# Nanobody mutations against a bacterial MoaD/ThiS family protein

The target is a MoaD/ThiS family protein from bacteria.

Target sequence: MIIVNFFTTLRSYLKSRQARIYAEDITILELLQRCEIETGKALVSKLIAEDGTLIPGVMILINGQNILHLQGIRTIVRNGADVAIFPPKSTE

Starting nanobody, numbered sequentially rather than by an antibody scheme: EVQLVESGGGLVQPGRSLTLSCAASGFTVDFDFMGWYRQAPGKQRELVAAIEIGDTYYADSVKGRFTISRDNAKNSIYLQMNSLRPEDTALYYCAAFSYEENVMYWGQGTQVTVSS

All structures and binding changes described here are computational predictions, not experimental observations.

## 1. Tyr99 to Gln

Mutating Tyr99 to Gln in CDR3 improves predicted binding over the start, and this mutant becomes the running best. Tyrosine lies against the target's Thr8, Pro87, Pro88 and Lys89, hydrogen bonding to Thr8 and the Pro87 backbone. Glutamine gives up Thr8, keeps the Lys89 contact and bonds to the backbone of Pro87 and Pro88. A flexible amide may suit this loop's backbone better than a bulky ring does.

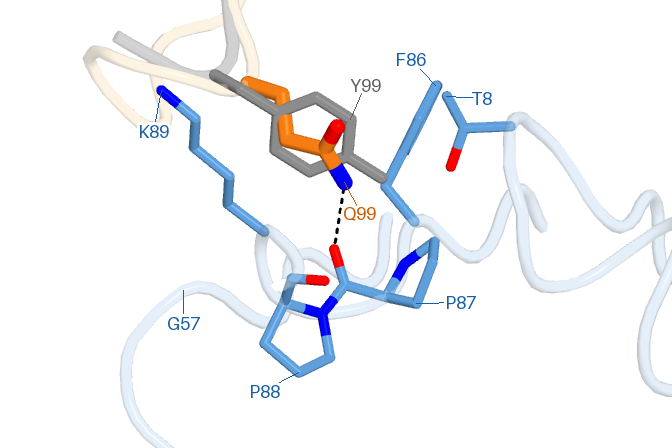
Tyr99 to Gln near target Thr8 and Pro87 to Lys89, with the old side chain gray, the new one orange and target residues blue. In every panel, a dashed line is a polar contact in that particular model; a bond that most other predictions lack is treated as absent in the text.

## 2. Asn102 to Met

Computed binding goes down with Asn102 to Met in CDR3, so asparagine stays. Methionine extends the contact from the target's Gly57 to Met59. However, binder Met104 loses target Met59 and Phe86, and binder Gln99 loses its bond to target Pro88. The longer side chain seems to gain contact at its neighbors' expense.

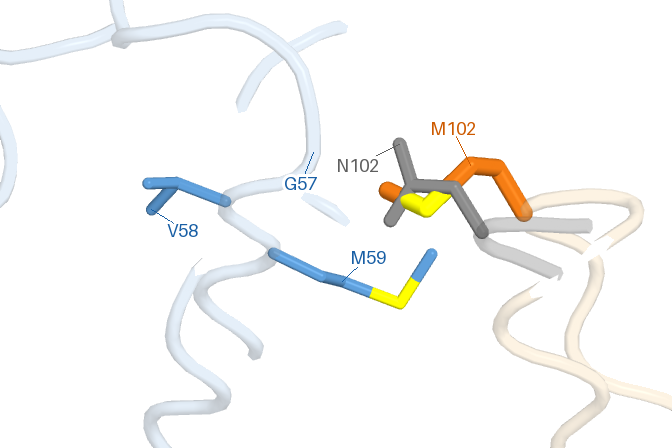
Asn102 to Met beside target Gly57, Val58 and Met59.

## 3. Phe97 to Tyr

The modelled interaction gets much stronger with Phe97 to Tyr in CDR3, which is carried forward. Either ring rests on the target's strand residues Met59 and Phe86, while binder Gln99 loses its bond to target Pro88. The added hydroxyl has no identified partner, so the contacts leave this large gain unexplained.

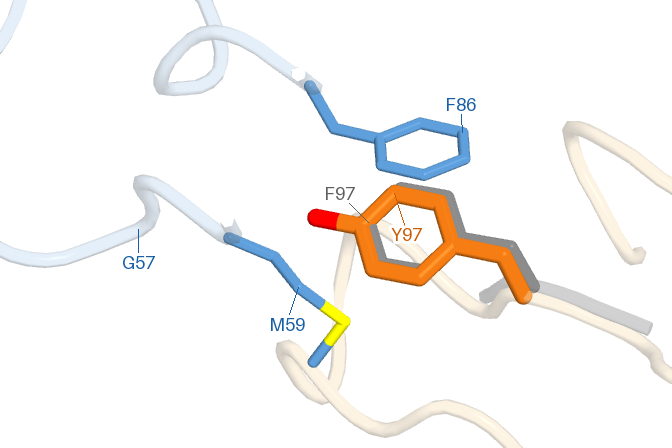
Phe97 to Tyr with target Gly57, Met59 and Phe86.

## 4. Asn102 to Arg

Asn102 to Arg is predicted to be severely damaging and is set aside. Asparagine sits against the target's Gly57, but the mutant cannot be placed reliably, leaving its contacts unknown. A long, charged side chain may be hard to accommodate beside this loop.

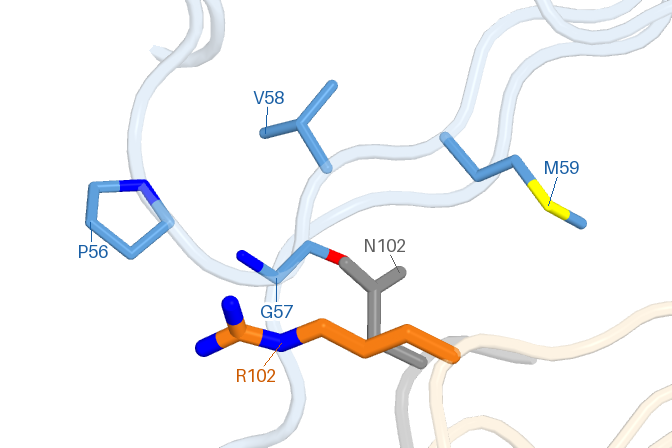
Asn102 to Arg near target Pro56 through Met59.

## 5. Phe33 to Met

Predicted binding is improved by Phe33 to Met in CDR1, which joins Gln99 and Tyr97 in the running best. Methionine keeps the contacts with the target's Phe7 and Phe86. Binder Ala50 now also meets Phe7, and the backbone of binder Arg45 bonds to target Asn63. A flexible hydrophobic chain may let the surfaces settle together more closely.

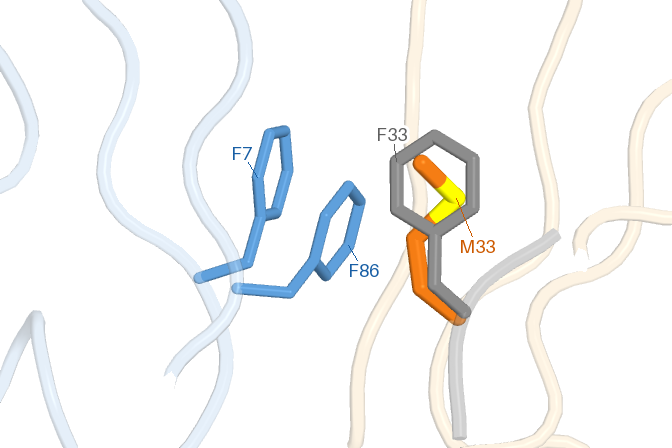
Phe33 to Met with target Phe7 and Phe86.

## 6. Asp55 to Asn

Asp55 to Asn in CDR2 leaves predicted binding essentially unchanged and is not adopted. Asparagine still touches the target's Arg11 but gives up the salt bridges to Arg11 and Arg17. Binder Thr56 and Tyr57 also lose Arg17. These interactions apparently add little net benefit, perhaps because water competes for the charged groups.

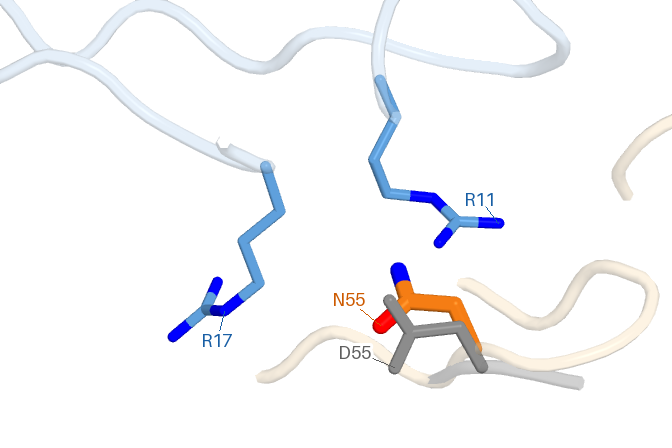
Asp55 to Asn beside target Arg11 and Arg17.

## 7. Asp55 to Glu

Computed binding holds about level with Asp55 to Glu, and the running best keeps aspartate. Glutamate reproduces the packing against target Arg11 and the salt bridges to Arg11 and Arg17. The flexible arginines can probably adjust to its extra length.

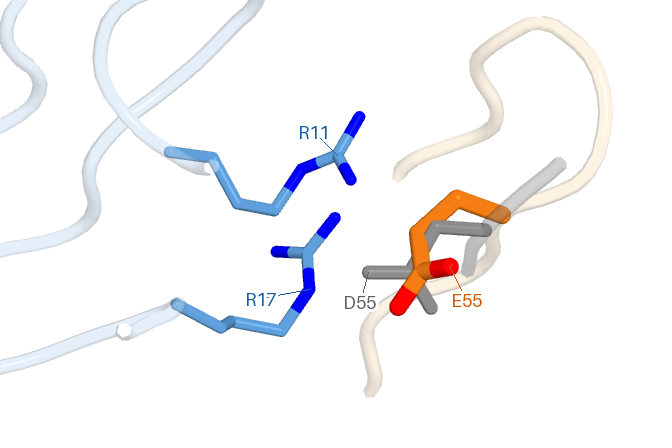
Asp55 to Glu beside target Arg11 and Arg17.

## 8. Tyr57 to Trp

The modelled interaction gets weaker with Tyr57 to Trp in CDR2, so tyrosine remains. Each ring contacts the target's Asn5 and Arg17, but the mutant loses the backbone bond from binder Arg45 to target Asn63. The larger ring finds no new partner and may shift how the nanobody sits.

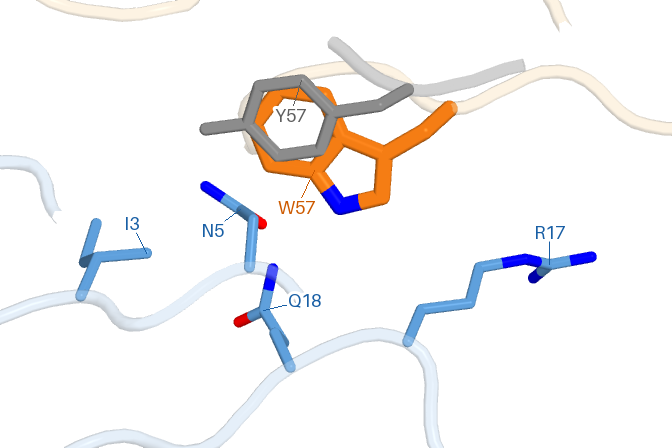
Tyr57 to Trp among target Ile3, Asn5, Arg17 and Gln18.

## 9. Tyr97 to Met

Tyr97 to Met sharply reduces predicted binding and is dropped. Methionine still reaches the target's Met59 and Phe86, yet binder Arg45, Tyr57 and Met104 lose their respective contacts with target Asn63, Arg17 and Met59. Such scattered losses suggest that tyrosine helps position the wider interface.

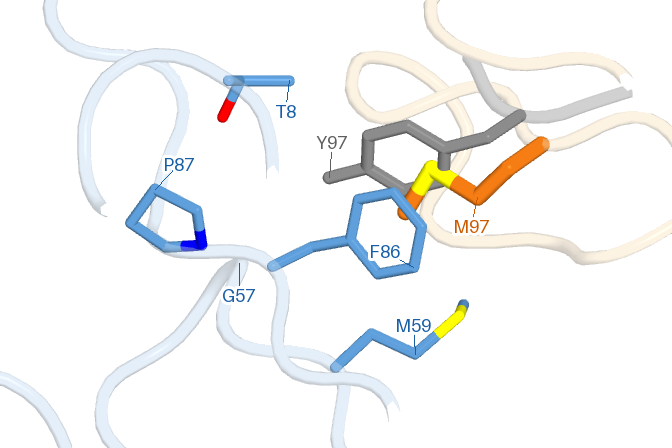
Tyr97 to Met with target Thr8, Gly57, Met59, Phe86 and Pro87.

## 10. Thr56 to Gln

Thr56 to Gln in CDR2 is predicted to be tolerated, with no clear gain, so the running best stands. Either residue bonds to the target's Arg17 through its own backbone, which probably explains why the side chain matters little.

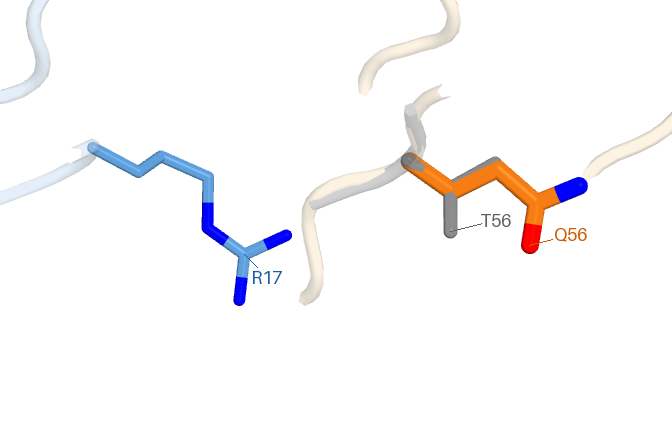
Thr56 to Gln next to target Arg17.

## 11. Tyr97 to Ile

Computed binding goes down steeply with Tyr97 to Ile, and tyrosine is retained. Isoleucine keeps target Met59 and Phe86 and adds Leu61. New polar contacts appear, including a salt bridge from binder Asp32 to target Lys89. Meanwhile, binder Gln44 and Arg45 lose contacts with target Asn63, and binder Asn102 leaves target Gly57. The rearranged contacts seem a poor substitute for the tyrosine's fit.

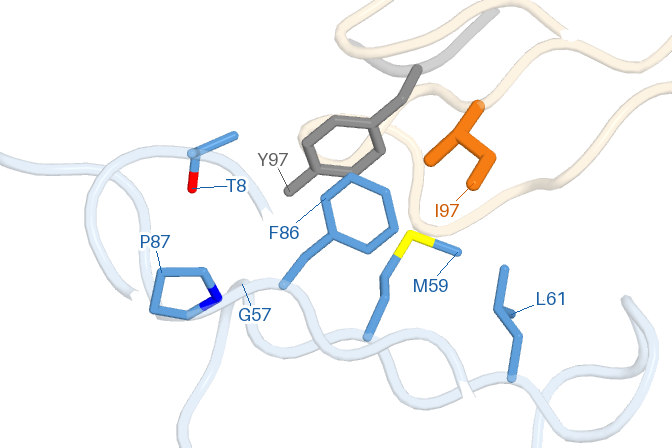
Tyr97 to Ile with target residues including Met59, Leu61 and Phe86.

## 12. Glu52 to Arg

Predicted binding is greatly reduced by Glu52 to Arg in CDR2, which is not kept. Glutamate lies against the target's Phe7, bonds to the Thr8 backbone and forms a salt bridge with helical Arg11. The mutant has no trustworthy modelled arrangement, so repulsion from Arg11 is a plausible cause but remains an inference.

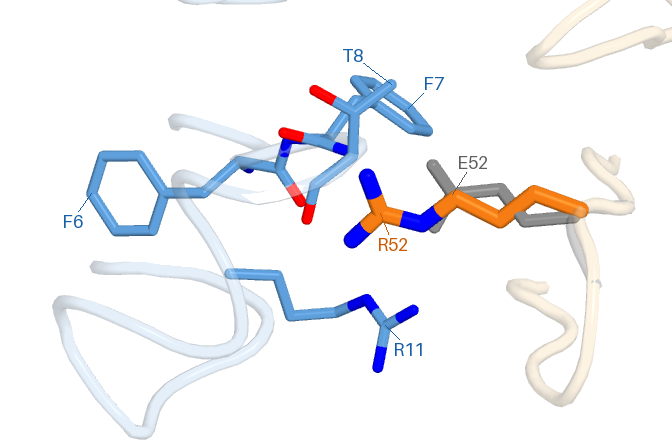
Glu52 to Arg, overlaid on the earlier design's pose, with target Phe6, Phe7, Thr8 and Arg11.

## 13. Tyr57 to Asn

With Tyr57 to Asn, the modelled interaction is about as strong as before, and tyrosine stays. A hydrogen bond to target Asn5 replaces the ring's packing against Asn5 and Arg17, and binder Leu47 now touches Asn5. Among other shifts, binder Lys63 approaches the like-charged target Arg20. The bond from binder Arg45 to target Asn63 disappears here too, so its loss alone is unlikely to explain the tryptophan result.

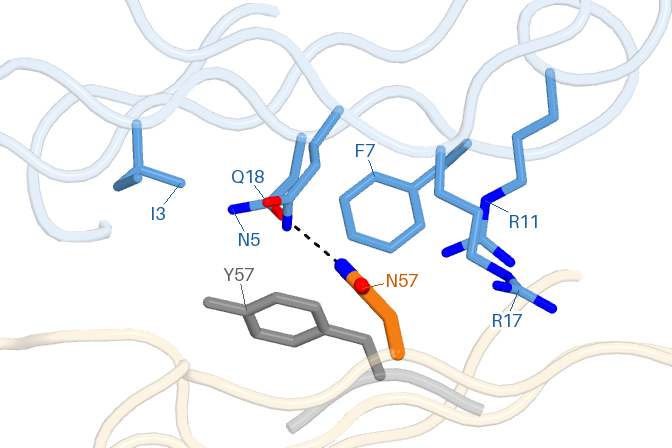
Tyr57 to Asn with target residues including Asn5, Phe7, Arg11 and Arg17.

## 14. Asp55 to Leu

Asp55 to Leu is predicted to be damaging and is discarded. Leucine touches target Arg11 but forms no salt bridges, and binder Arg45 loses its bond to target Asn63. Because neutral asparagine is tolerated, the likelier problem is a nonpolar group beside the arginines, rather than the missing charge.

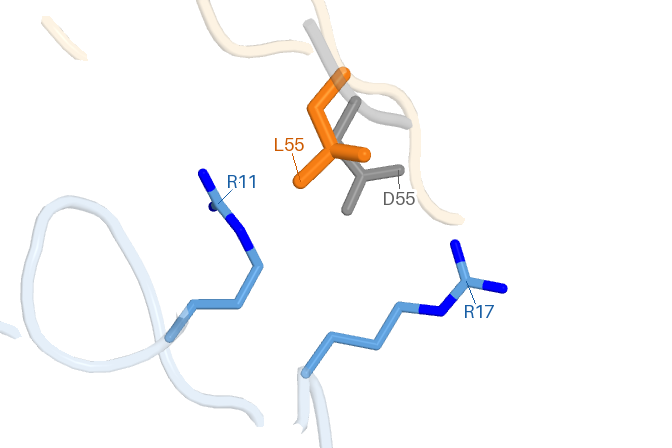
Asp55 to Leu beside target Arg11 and Arg17.

## 15. Thr56 to Asp

Predicted binding is effectively unchanged by Thr56 to Asp, so threonine remains. Aspartate loses the backbone bond to target Arg17 and only grazes Arg11, while binder Tyr57 also leaves Arg17. Contact with that arginine again appears dispensable.

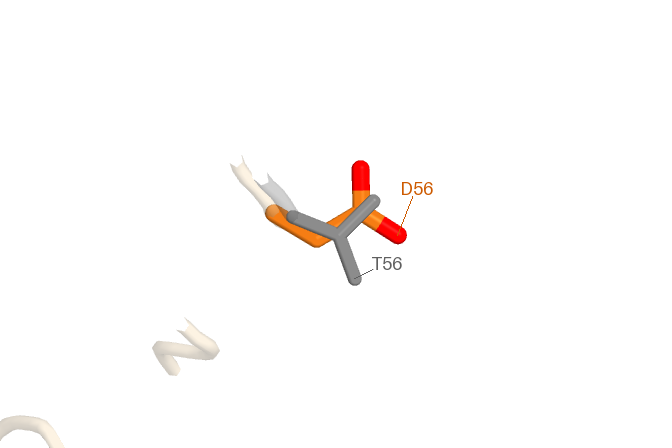
Thr56 to Asp, with no target residue near enough to be drawn.

## 16. Tyr97 to Val

The modelled interaction gets far weaker with Tyr97 to Val, leaving the running best in place. Valine still contacts target Met59 and Phe86. As with isoleucine, binder Asp32 pairs with target Lys89, while binder Gln44 and Arg45 lose contacts with target Asn63 and binder Asn102 leaves target Gly57. A short, branched chain probably cannot fill the space tyrosine occupies.

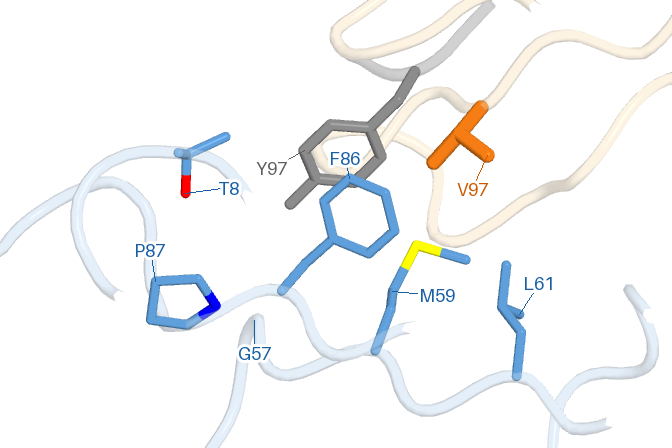
Tyr97 to Val with target residues including Gly57, Met59 and Phe86.

## 17. Asn102 to Ser

Computed binding barely moves with Asn102 to Ser, which is not adopted. Asparagine rests against target Gly57, whereas serine only brushes Gly57 and Met59. Alongside the methionine and arginine results, this suggests that small size matters more here than close contact.

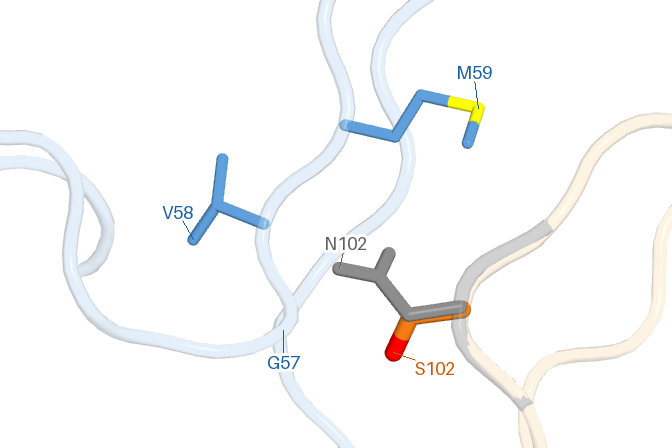
Asn102 to Ser beside target Gly57, Val58 and Met59.

## The overall best and what the target favors

The overall best is mutant 5, combining Tyr99 to Gln, Phe97 to Tyr and Phe33 to Met. Its predicted binding is greatly improved over the start, and its interface is modelled with confidence.

Final sequence: EVQLVESGGGLVQPGRSLTLSCAASGFTVDFDMMGWYRQAPGKQRELVAAIEIGDTYYADSVKGRFTISRDNAKNSIYLQMNSLRPEDTALYYCAAYSQEENVMYWGQGTQVTVSS

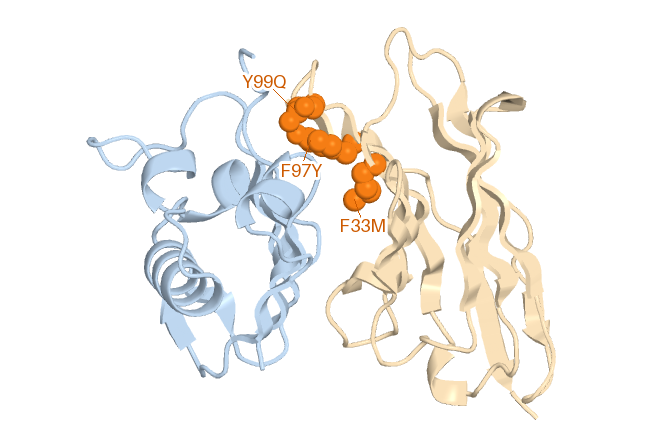
The whole final complex, with the target pale blue, the binder pale orange and side chains that differ from the start as orange spheres.

The predictions favor a binder that covers the target's hydrophobic Phe7, Met59, Leu61 and Phe86. Binder Tyr97 is the clearest requirement, far ahead of phenylalanine, methionine, isoleucine and valine. Methionine is preferred to phenylalanine at binder position 33. Binder Leu47, Ala50 and Met104 complete this coverage, and the framework meets target Asn63 and Gly64, though none of those binder positions is varied here.

Around that core, the predictions favor Gln99 against the target's Pro87 to Lys89 loop and retaining Glu52 facing target Arg11. Binder position 55 suits a polar side chain, acidic or neutral, and position 102 a small polar one. Position 56 accepts threonine, glutamine or aspartate, and position 57 tyrosine or asparagine. The choices to avoid, according to the predictions, are aliphatic side chains at 97, arginine at 52, leucine at 55, tryptophan at 57 and long side chains at 102.